# Side-chain swaps in a minibinder against a Halobacteriales universal stress protein

The target was a universal stress protein from Halobacteriales. The modelled binding site comprised an acidic helix, the loop preceding it, a neighboring β-strand and a glutamate from another helix.

Target sequence: MTERILLSLDGSATEGDGAETTDRAEATDRAINHALASAERTGATVHALYVVDTGRYGEPALSSAEIFVDDAEDAGHELLAAVDRRGRERDIVVRTRCCHGRPNEELPAYAAEIDADAVVLAGRRRPGRVRRELERVADTVVAPGALVGG

Starting minibinder, 94 residues: PSVVEVYREALRKARENPEGRKELELFRERVKEKFGKDPLKEEFVRSLPENPEEALEALFLAKHILYRVLGNGEEPQEIRRKIFEVKKEVKKQL

Modelled complex:
């Protein structure tokens, strides 16, 4: 029985130039829809996670790297708020979490923390070891792009 | 919540931690250099609704301190989310 769905989001939907950004935004939208539709069918709670990747921007405080981190965090909150709104419109319980760190460490840690039954990956492809960690926790792991015929 | 309430909450949490108190001294220096004001004084705090550029800078720095000092705990994440919401409202004034 599916009770807890982890929806993993990142900034890939807004990275790059216009054409690539549009394609990634559409793929992200399909992943959000998939997670919400699954929750609607099963009564599960959607736990939406956005990790601000600070491993790239480990500069001292008050540097230009802080501006990039701030922008990424704002984008994360916007995306999480959108998921929350869409869930409310369908009477789905959505919990959101925006954290900083290394996505490949934070994602499986969060999956274990909530004892996720299913994981929907909307963003960047993750290394095989991360997928294996997720598969130890959840019965189902939907990879990025799988929703388009992958 | 208002910009004043959220900023006070952020300062309070930052002060509870020795590292936060250190970061607040750097924050004070930066705000004094940029605006000629002491961001830890009540006069500054009360003035934020009327000074959107100062409010945005203060919220940006407070959010950064909370992340560096308190990390990913549930309470600091909730305060950072409140900062995001208030930041959106302040930006409408510009």
């Amino acid at each position: 029985m599916t009770e807890r769905i982890l929806l993993s989001l990142d900034g890939s939907a807004t990275e790059g130039d216009g054409a690539e950004t549009t394609d990634r935004a559409e793929a992200t939208d399909r992943a959000i829809n998939h997670a919400l539709a699954s929750a609607e069918r099963t009564g599960a709670t959607v736990h939406a996670l956005y990790v601000v990747d600070t491993g790239r921007y480990g500069e001292p405080a008050l540097s230009s790297a802080e501006i990039f981190v701030d922008d990424a965090e704002d984008a994360g909150h916007e995306l999480l708020a959108a998921v929350d709104r869409r869930g409310r419109e369908r009477d789905i319980v959505v919990r959101t979490r925006c954290c900083h760190g290394r996505p490949n460490e934070e994602l499986p840690a969060y999956a274990a923390e909530i004892d996720a039954d299913a994981v929907v990956l909307a963003g960047r492809r993750r290394p095989g070891r991360v997928r294996r960690e997720l598969e130890r926790v959840a019965d189902t792991v939907v990879a990025p792009g799988a929703l388009v015929g992958g | 919540p208002s910009v004043v309430e959220v900023y006070r909450e952020a300062l309070r949490k930052a002060r509870e931690n020795p590292e936060g108190r250190k970061e607040l001294e750097l924050f004070r220096e930066r705000v004094k250099e940029k605006f000629g004001k002491d961001p830890l004084k009540e006069e500054f705090v009360r003035s934020l609704p009327e000074n959107p550029e100062e409010a945005l800078e203060a919220l940006f720095l407070a959010k950064h301190i909370l992340y560096r000092v308190l990390g990913n705990g549930e309470e600091p994440q909730e305060i950072r989310r409140k900062i995001f919401e208030v930041k959106k409202e302040v930006k409408k004034q510009l």

All structures and outcomes came from computation, and none was confirmed by experiment. Every swap was made in the binder, and each variant was compared with the parent sequence, meaning the best design at that point.

## Helices 2, 4 and 5 of the binder

The swap p.Phe84Met replaced an aromatic ring in helix 5 with a flexible thioether. The starting binder could not be placed reliably on the target, so none of its residues, Phe84 included, had assignable contacts. The variant was predicted to bind more weakly. Its placement was also uncertain, leaving the loss without a structural explanation.

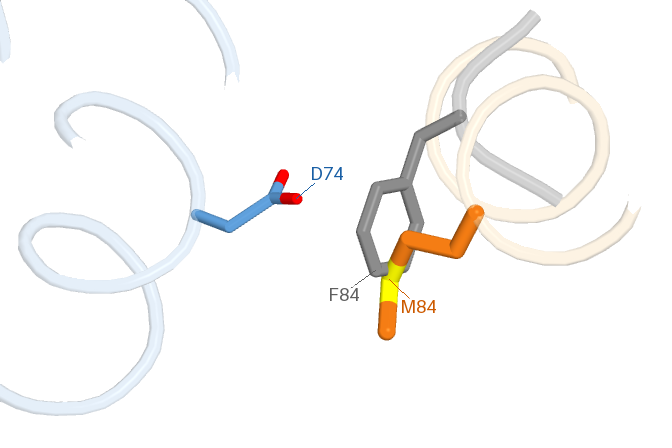
The p.Phe84Met swap near target Asp74, with the old binder laid onto the new pose, the old side chain in gray, the new one in orange and the target in blue. Dashes in these pictures mark polar contacts in a single prediction; a bond that most other predictions lack is treated as absent in the text.

At the same position, p.Phe84Asn exchanged the ring for a small polar amide. The calculation disfavored this variant, and no dependable binding mode emerged. Asparagine is less hydrophobic than phenylalanine and a poorer helix former, either of which may have contributed.

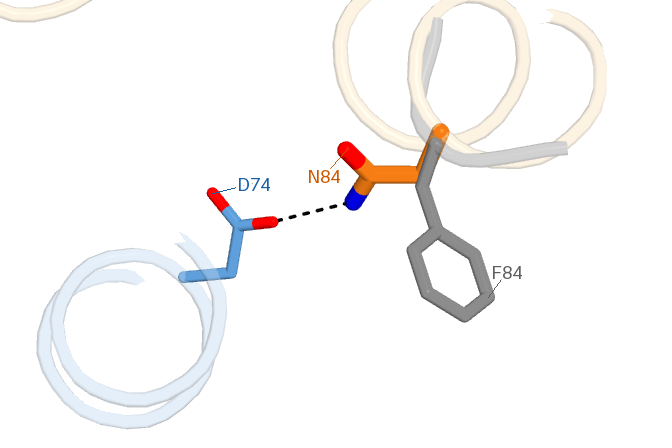
The p.Phe84Asn swap and target Asp74, with the old binder superposed on the new pose.

Earlier in helix 5, p.Gln77Val put a β-branched hydrophobic residue in place of a glutamine whose partners were unknown. Weaker binding was predicted. The complex remained ill defined, so the loss of a hydrogen-bonding amide was only a possible cause.

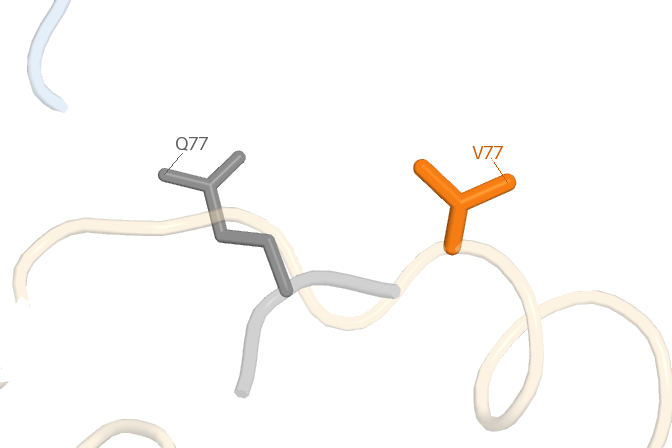
The p.Gln77Val swap, with the old binder laid onto the new pose and no target residue near enough to draw.

One variant combined p.Arg68Glu, a charge reversal in helix 4, with p.Phe84Ile in helix 5. Neither original residue had an established partner. The pair was disfavored by the calculation and gave no trustworthy pose. Added negative charge might suit an acidic target poorly, but the effects of the swaps could not be separated.

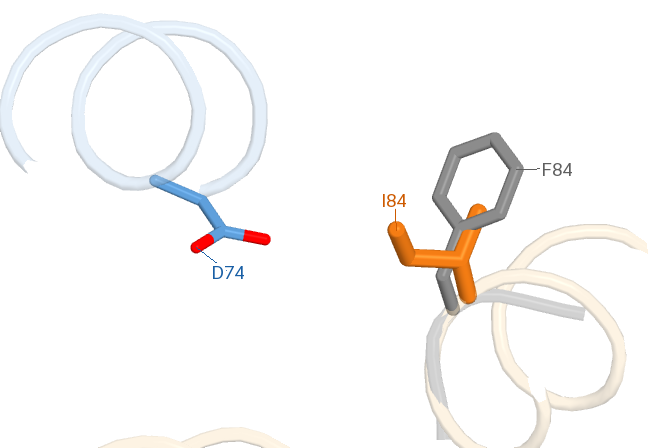
The p.Phe84Ile swap beside target Asp74, with the old binder overlaid on the new pose.

In helix 2, p.Arg30Pro replaced an arginine of undetermined contacts. Predicted binding was essentially unchanged, and the parent sequence was kept. Proline usually strains a helix, but with neither binder convincingly docked, the result said little about what this position tolerated.

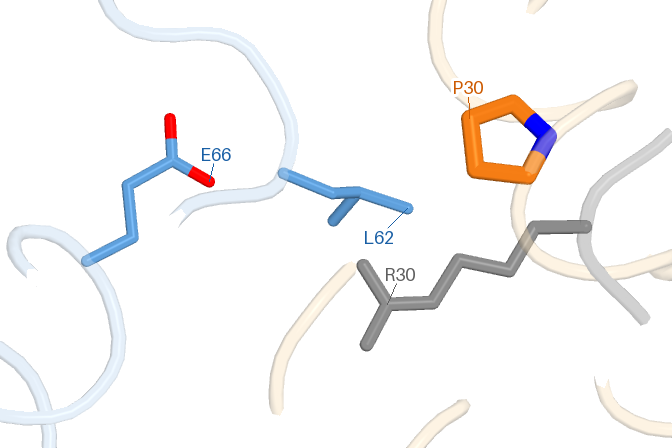
The p.Arg30Pro swap with target Leu62 and Glu66.

The swap p.Phe84Leu substituted a helix-friendly aliphatic side chain for the ring, whose partners were still undefined. This variant was predicted to bind more weakly, and its position on the target stayed unresolved. Since methionine, asparagine and leucine were each disfavored alone, binder position 84 seemed to prefer aromatic size or shape over hydrophobicity as such.

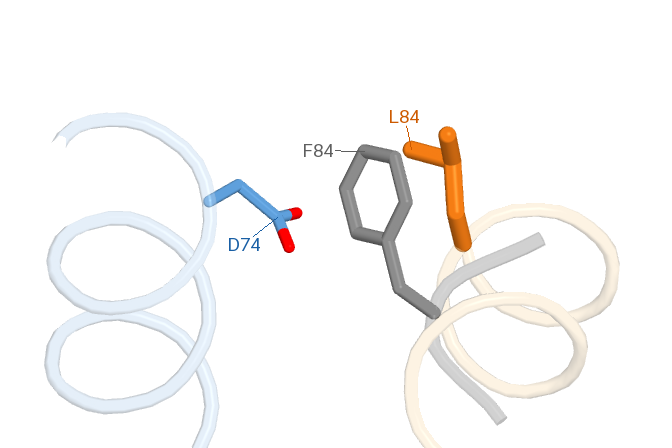
The p.Phe84Leu swap near target Asp74, with the old binder superposed on the new pose.

Together, p.Tyr67Glu and p.Gln77Glu placed carboxylates in helices 4 and 5, at positions with no assignable contacts. The calculation rated the variant about level with the parent sequence, and neither swap was retained. Without a reliable pose before or after, there may have been little organized interface to disturb.

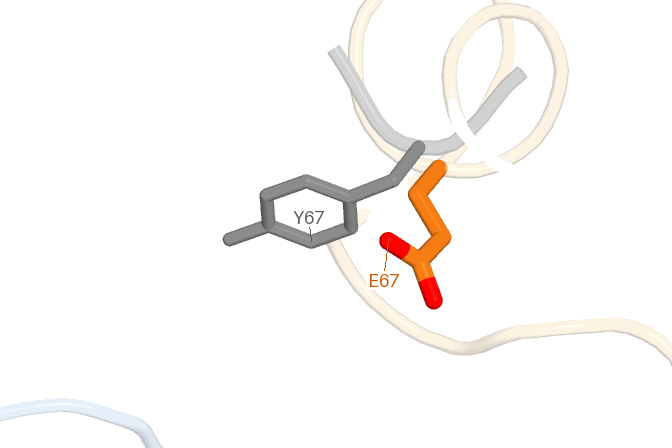
The p.Tyr67Glu swap, with the old binder overlaid on the new pose and no target residue within drawing range.

With p.Arg81Thr, a long cationic side chain in helix 5, likewise without known partners, became short and neutral. The prediction was for weaker binding. The docking remained uncertain, although losing positive charge against an acidic protein offered a plausible reason.

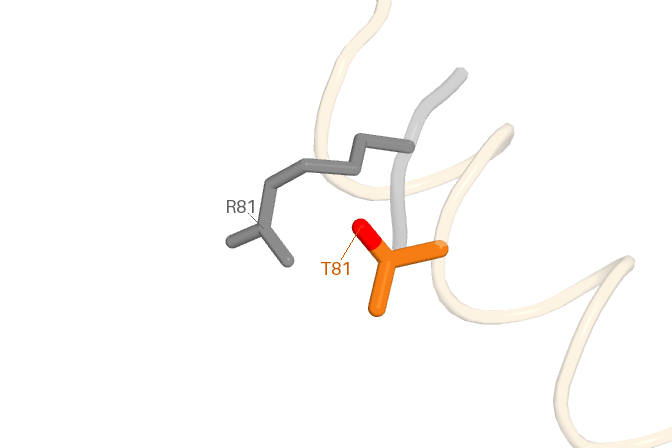
The p.Arg81Thr swap, with the old binder laid onto the new pose and no target residue close enough to appear.

In helix 4, p.Leu61Ser exchanged a leucine of unknown contacts for a small hydroxyl-bearing residue. The variant was predicted to bind more tightly and became the parent sequence. The binder could now be placed on the target, yet its Ser61 made no consistent contact there. Removing hydrophobic bulk may have let the helix settle against the site, but the contacts did not establish this.

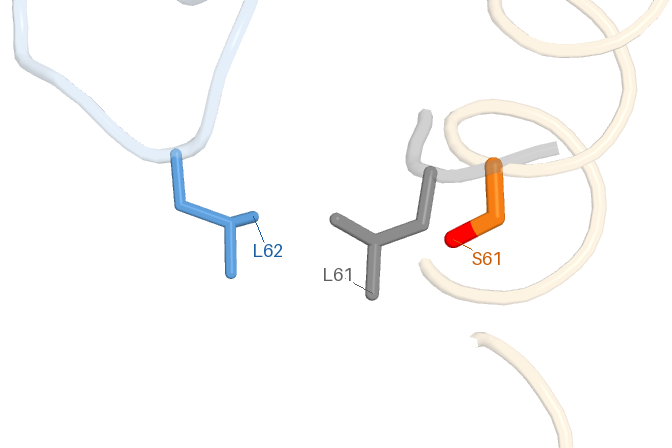
The p.Leu61Ser swap with target Leu62.

## Along the target's acidic helix

The swap p.Arg80Tyr altered a helix 5 arginine that only grazed target His77 and Cys98. It was strongly favored by the calculation and was carried forward. The tyrosine made equally marginal contact with the same residues, while binder Tyr67 ceased to rest against target Glu73. These changes did not account for so large a gain, which may have arisen indirectly from how the helices were seated.

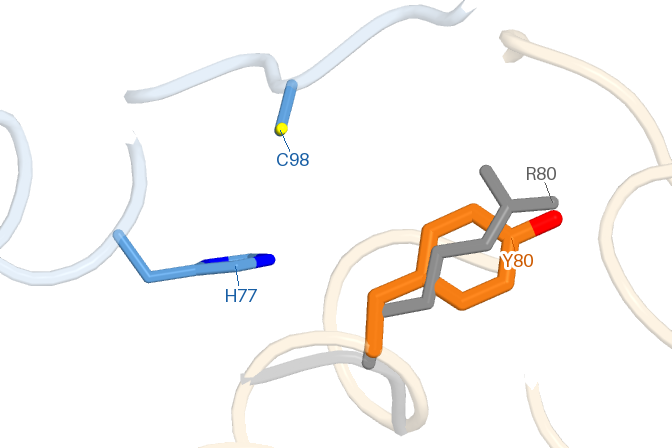
The p.Arg80Tyr swap with target His77 and Cys98.

Next, p.Phe60Ile in helix 4 was paired with p.Lys91Arg in helix 5. Binder Phe60 had lain against target Glu66 and Asp70, and binder Lys91 had formed a salt bridge with target Asp74. Tighter binding was predicted, and both swaps entered the parent sequence. The isoleucine kept the ring's partners, while the arginine bridged to target Asp70 as well as Asp74. Binder His64 also gained packing against target Pro60, Glu66 and Asp70. A broad guanidinium group can span neighboring carboxylates, and the smaller isoleucine may have let helix 4 approach more closely, but neither swap was tested alone.

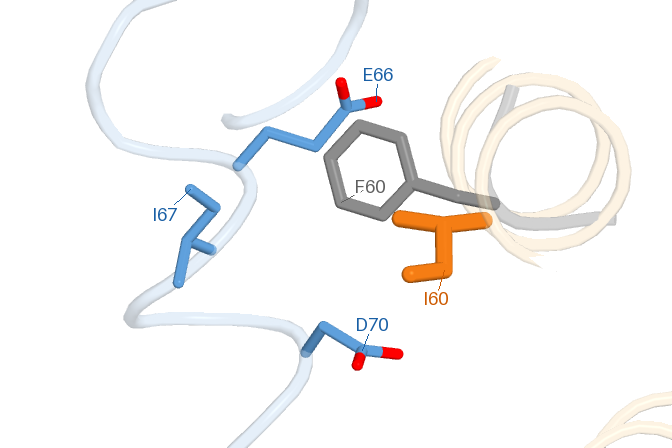
The p.Phe60Ile swap with target Glu66, Ile67 and Asp70.

## The target's β-strand and the binder's periphery

Another variant carried p.Tyr67Asp and p.Arg81Asn. Binder Tyr67 had covered target Cys98, Cys99 and His100 and hydrogen-bonded to the Cys98 backbone, while binder Arg81 had bonded to both the backbone and side chain of target Thr96. The variant was predicted to bind far more weakly. The aspartate packed only against target His100 and sat near the like charge of target Glu73, and the asparagine hydrogen-bonded to target His77 instead of the strand. Binder Lys63 lost its salt bridge to target Asp70, and binder His64 its packing against target Pro60 and Asp70. Repulsion and a loosened hold on the strand probably combined, although each swap's share was unknown.

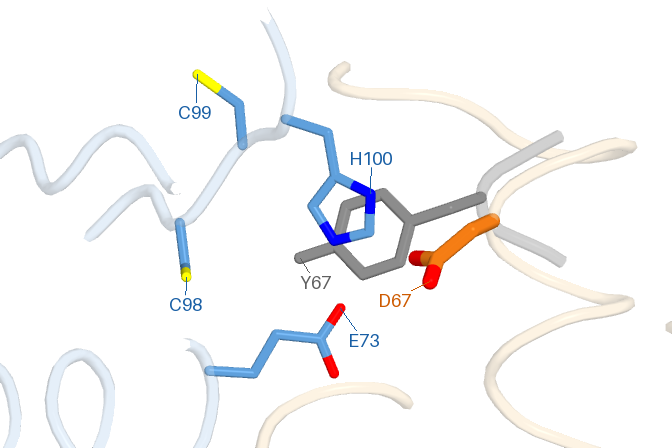
The p.Tyr67Asp swap with target Glu73, Cys98, Cys99 and His100.

The single swap p.Tyr67Thr removed the same ring from target Cys98, Cys99 and His100 without adding charge. The calculation disfavored it. Threonine reached only His100 on the target, and the backbone hydrogen bond disappeared. Also lost were the salt bridge from binder Lys63 to target Asp70 and the hydrogen bond from binder Asn72 to target Glu106. Tyrosine's reach and hydroxyl therefore appeared to matter once the binder was docked, which could explain why the earlier variant containing p.Tyr67Glu had shown no cost.

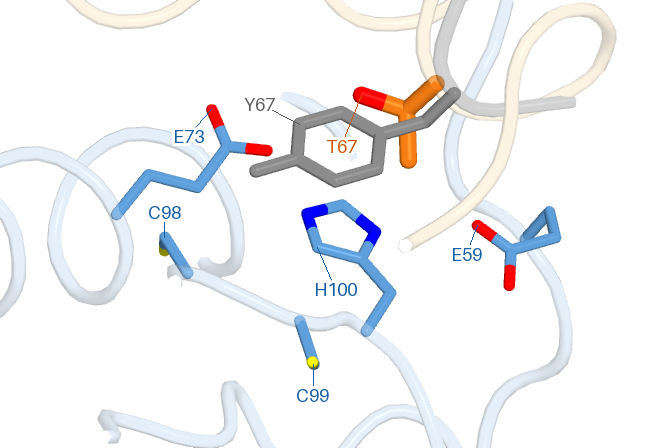
The p.Tyr67Thr swap with target Glu59, Glu73, Cys98, Cys99 and His100.

In a binder loop, p.Asn17Ser replaced an asparagine that had no persistent contact with the target. The calculation showed no clear preference, so the parent sequence stood. Serine did not engage the target either, as expected for a position outside the interface.

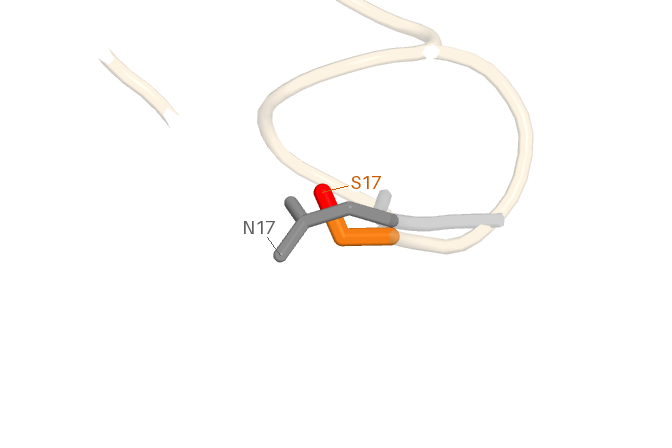
The p.Asn17Ser swap, with no target residue near enough to draw.

The swap p.Gln77Glu, this time alone, added charge while preserving shape. Binder Gln77 had leaned on target Arg97 and hydrogen-bonded to the backbone of target Cys98. Binding was predicted to be weaker. Glutamate kept these contacts and also packed against Cys98, but its neighbors lost ground. Binder Glu74 gave up its salt bridge to target Arg97, binder Asn72 its backbone hydrogen bond to that residue, and binder Tyr67 its contact with target Cys99. The new carboxylate may have competed for the arginine and shifted a network that was not evident when the swap was tried in the starting background.

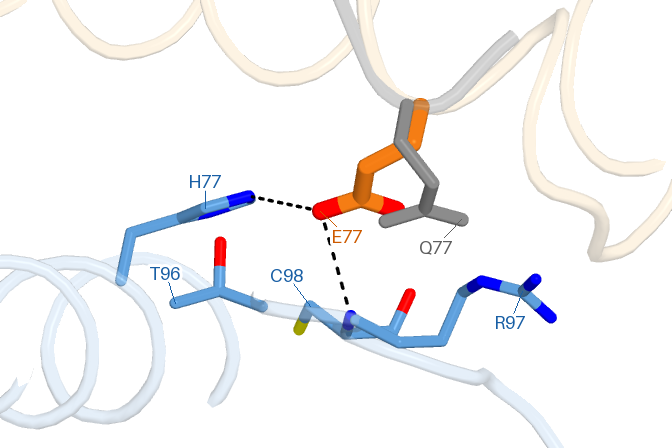
The p.Gln77Glu swap with target His77, Thr96, Arg97 and Cys98.

## Helix 4 and the binder's loops

The loop swap p.Leu40Glu was combined with p.His64Met in helix 4. Binder Leu40 had no regular target partner, whereas binder His64 had nestled among target Pro60, Ala61, Glu66, Val69 and Asp70 and hydrogen-bonded to target Glu66 and Glu73. This combination was disfavored by the calculation. The new glutamate made no lasting target contact. Methionine still touched target Glu66, Val69 and Asp70, but lost the hydrogen bonds and the packing against the target loop. Removal of the polar ring was the more evident explanation, although an indirect effect of p.Leu40Glu could not be excluded.

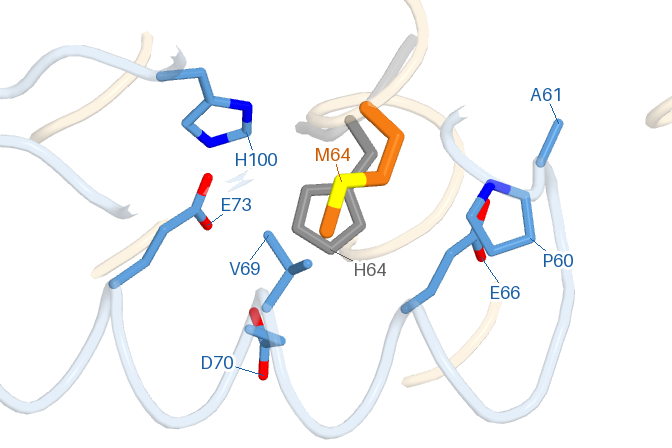
The p.His64Met swap with target Pro60, Ala61, Glu66, Val69, Asp70, Glu73 and His100.

Between helices 4 and 5, p.Asn72Asp converted an amide to a carboxylate. Binder Asn72 had made a backbone hydrogen bond to target Arg97, rested on target Cys99, and hydrogen-bonded to target Glu106 and the backbone of target His100. Much weaker binding was predicted. Aspartate retained the Cys99 and His100 contacts but lost those with Arg97 and Glu106. Farther away, binder Arg30 lost its salt bridge to target Glu66, and binder Lys63 and His64 lost packing against target Glu73 and Val69, respectively, while binder Tyr67 regained contact with target Glu73. Replacing a hydrogen-bond donor with a negative charge near target Glu106 probably displaced the loop and unsettled the wider interface.

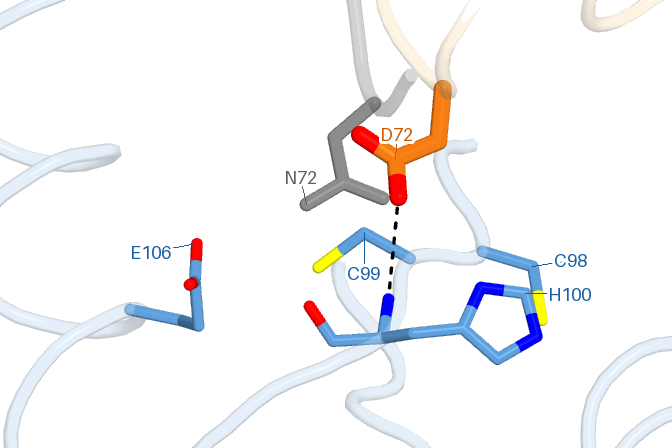
The p.Asn72Asp swap with target Cys98, Cys99, His100 and Glu106.

## The interface as a whole

The best design carried p.Phe60Ile, p.Leu61Ser, p.Arg80Tyr and p.Lys91Arg. It was predicted to bind far more tightly than the starting binder, and its interface was modelled with confidence.

Final sequence: PSVVEVYREALRKARENPEGRKELELFRERVKEKFGKDPLKEEFVRSLPENPEEALEALISAKHILYRVLGNGEEPQEIYRKIFEVKKEVRKQL

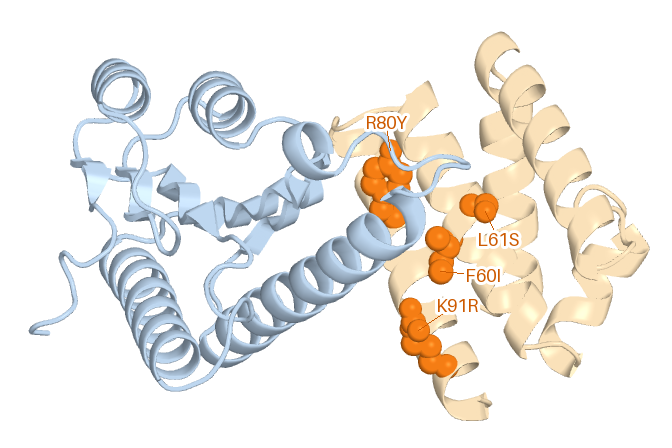
The whole final complex, with the target in pale blue, the binder in pale orange and the side chains that differ from the start as orange spheres.

Along the target's acidic helix, the predictions favored a binder rich in cations and hydrogen-bond donors. Binder Arg30, Lys63, Lys87, Lys88 and Arg91 formed salt bridges across target Glu66, Asp70, Glu73, Asp74 and Glu78, and binder His64 supplied a polar ring that both packed and hydrogen-bonded. A small polar residue was preferred to leucine at binder position 61, where serine bonded to target Glu66 in the final model. Aromatic rings were preferred at binder position 84, which lay against target Asp74, His77 and Glu78, and at position 80, for reasons the contacts left open. Binder Phe27 and Ile60 added hydrophobic packing, with Ile60 supported only jointly with Arg91.

At the target's strand, the predictions favored a binder with tyrosine at position 67, neutral amides at 72 and 77, and a long donor such as arginine at 81. Negative charge had a place at binder Glu74, which paired with target Arg95 and Arg97. In the docked binder, they argued against carboxylates at 72, 77 and probably 67, against shortening Tyr67 and, less certainly, against replacing His64 with a nonpolar side chain.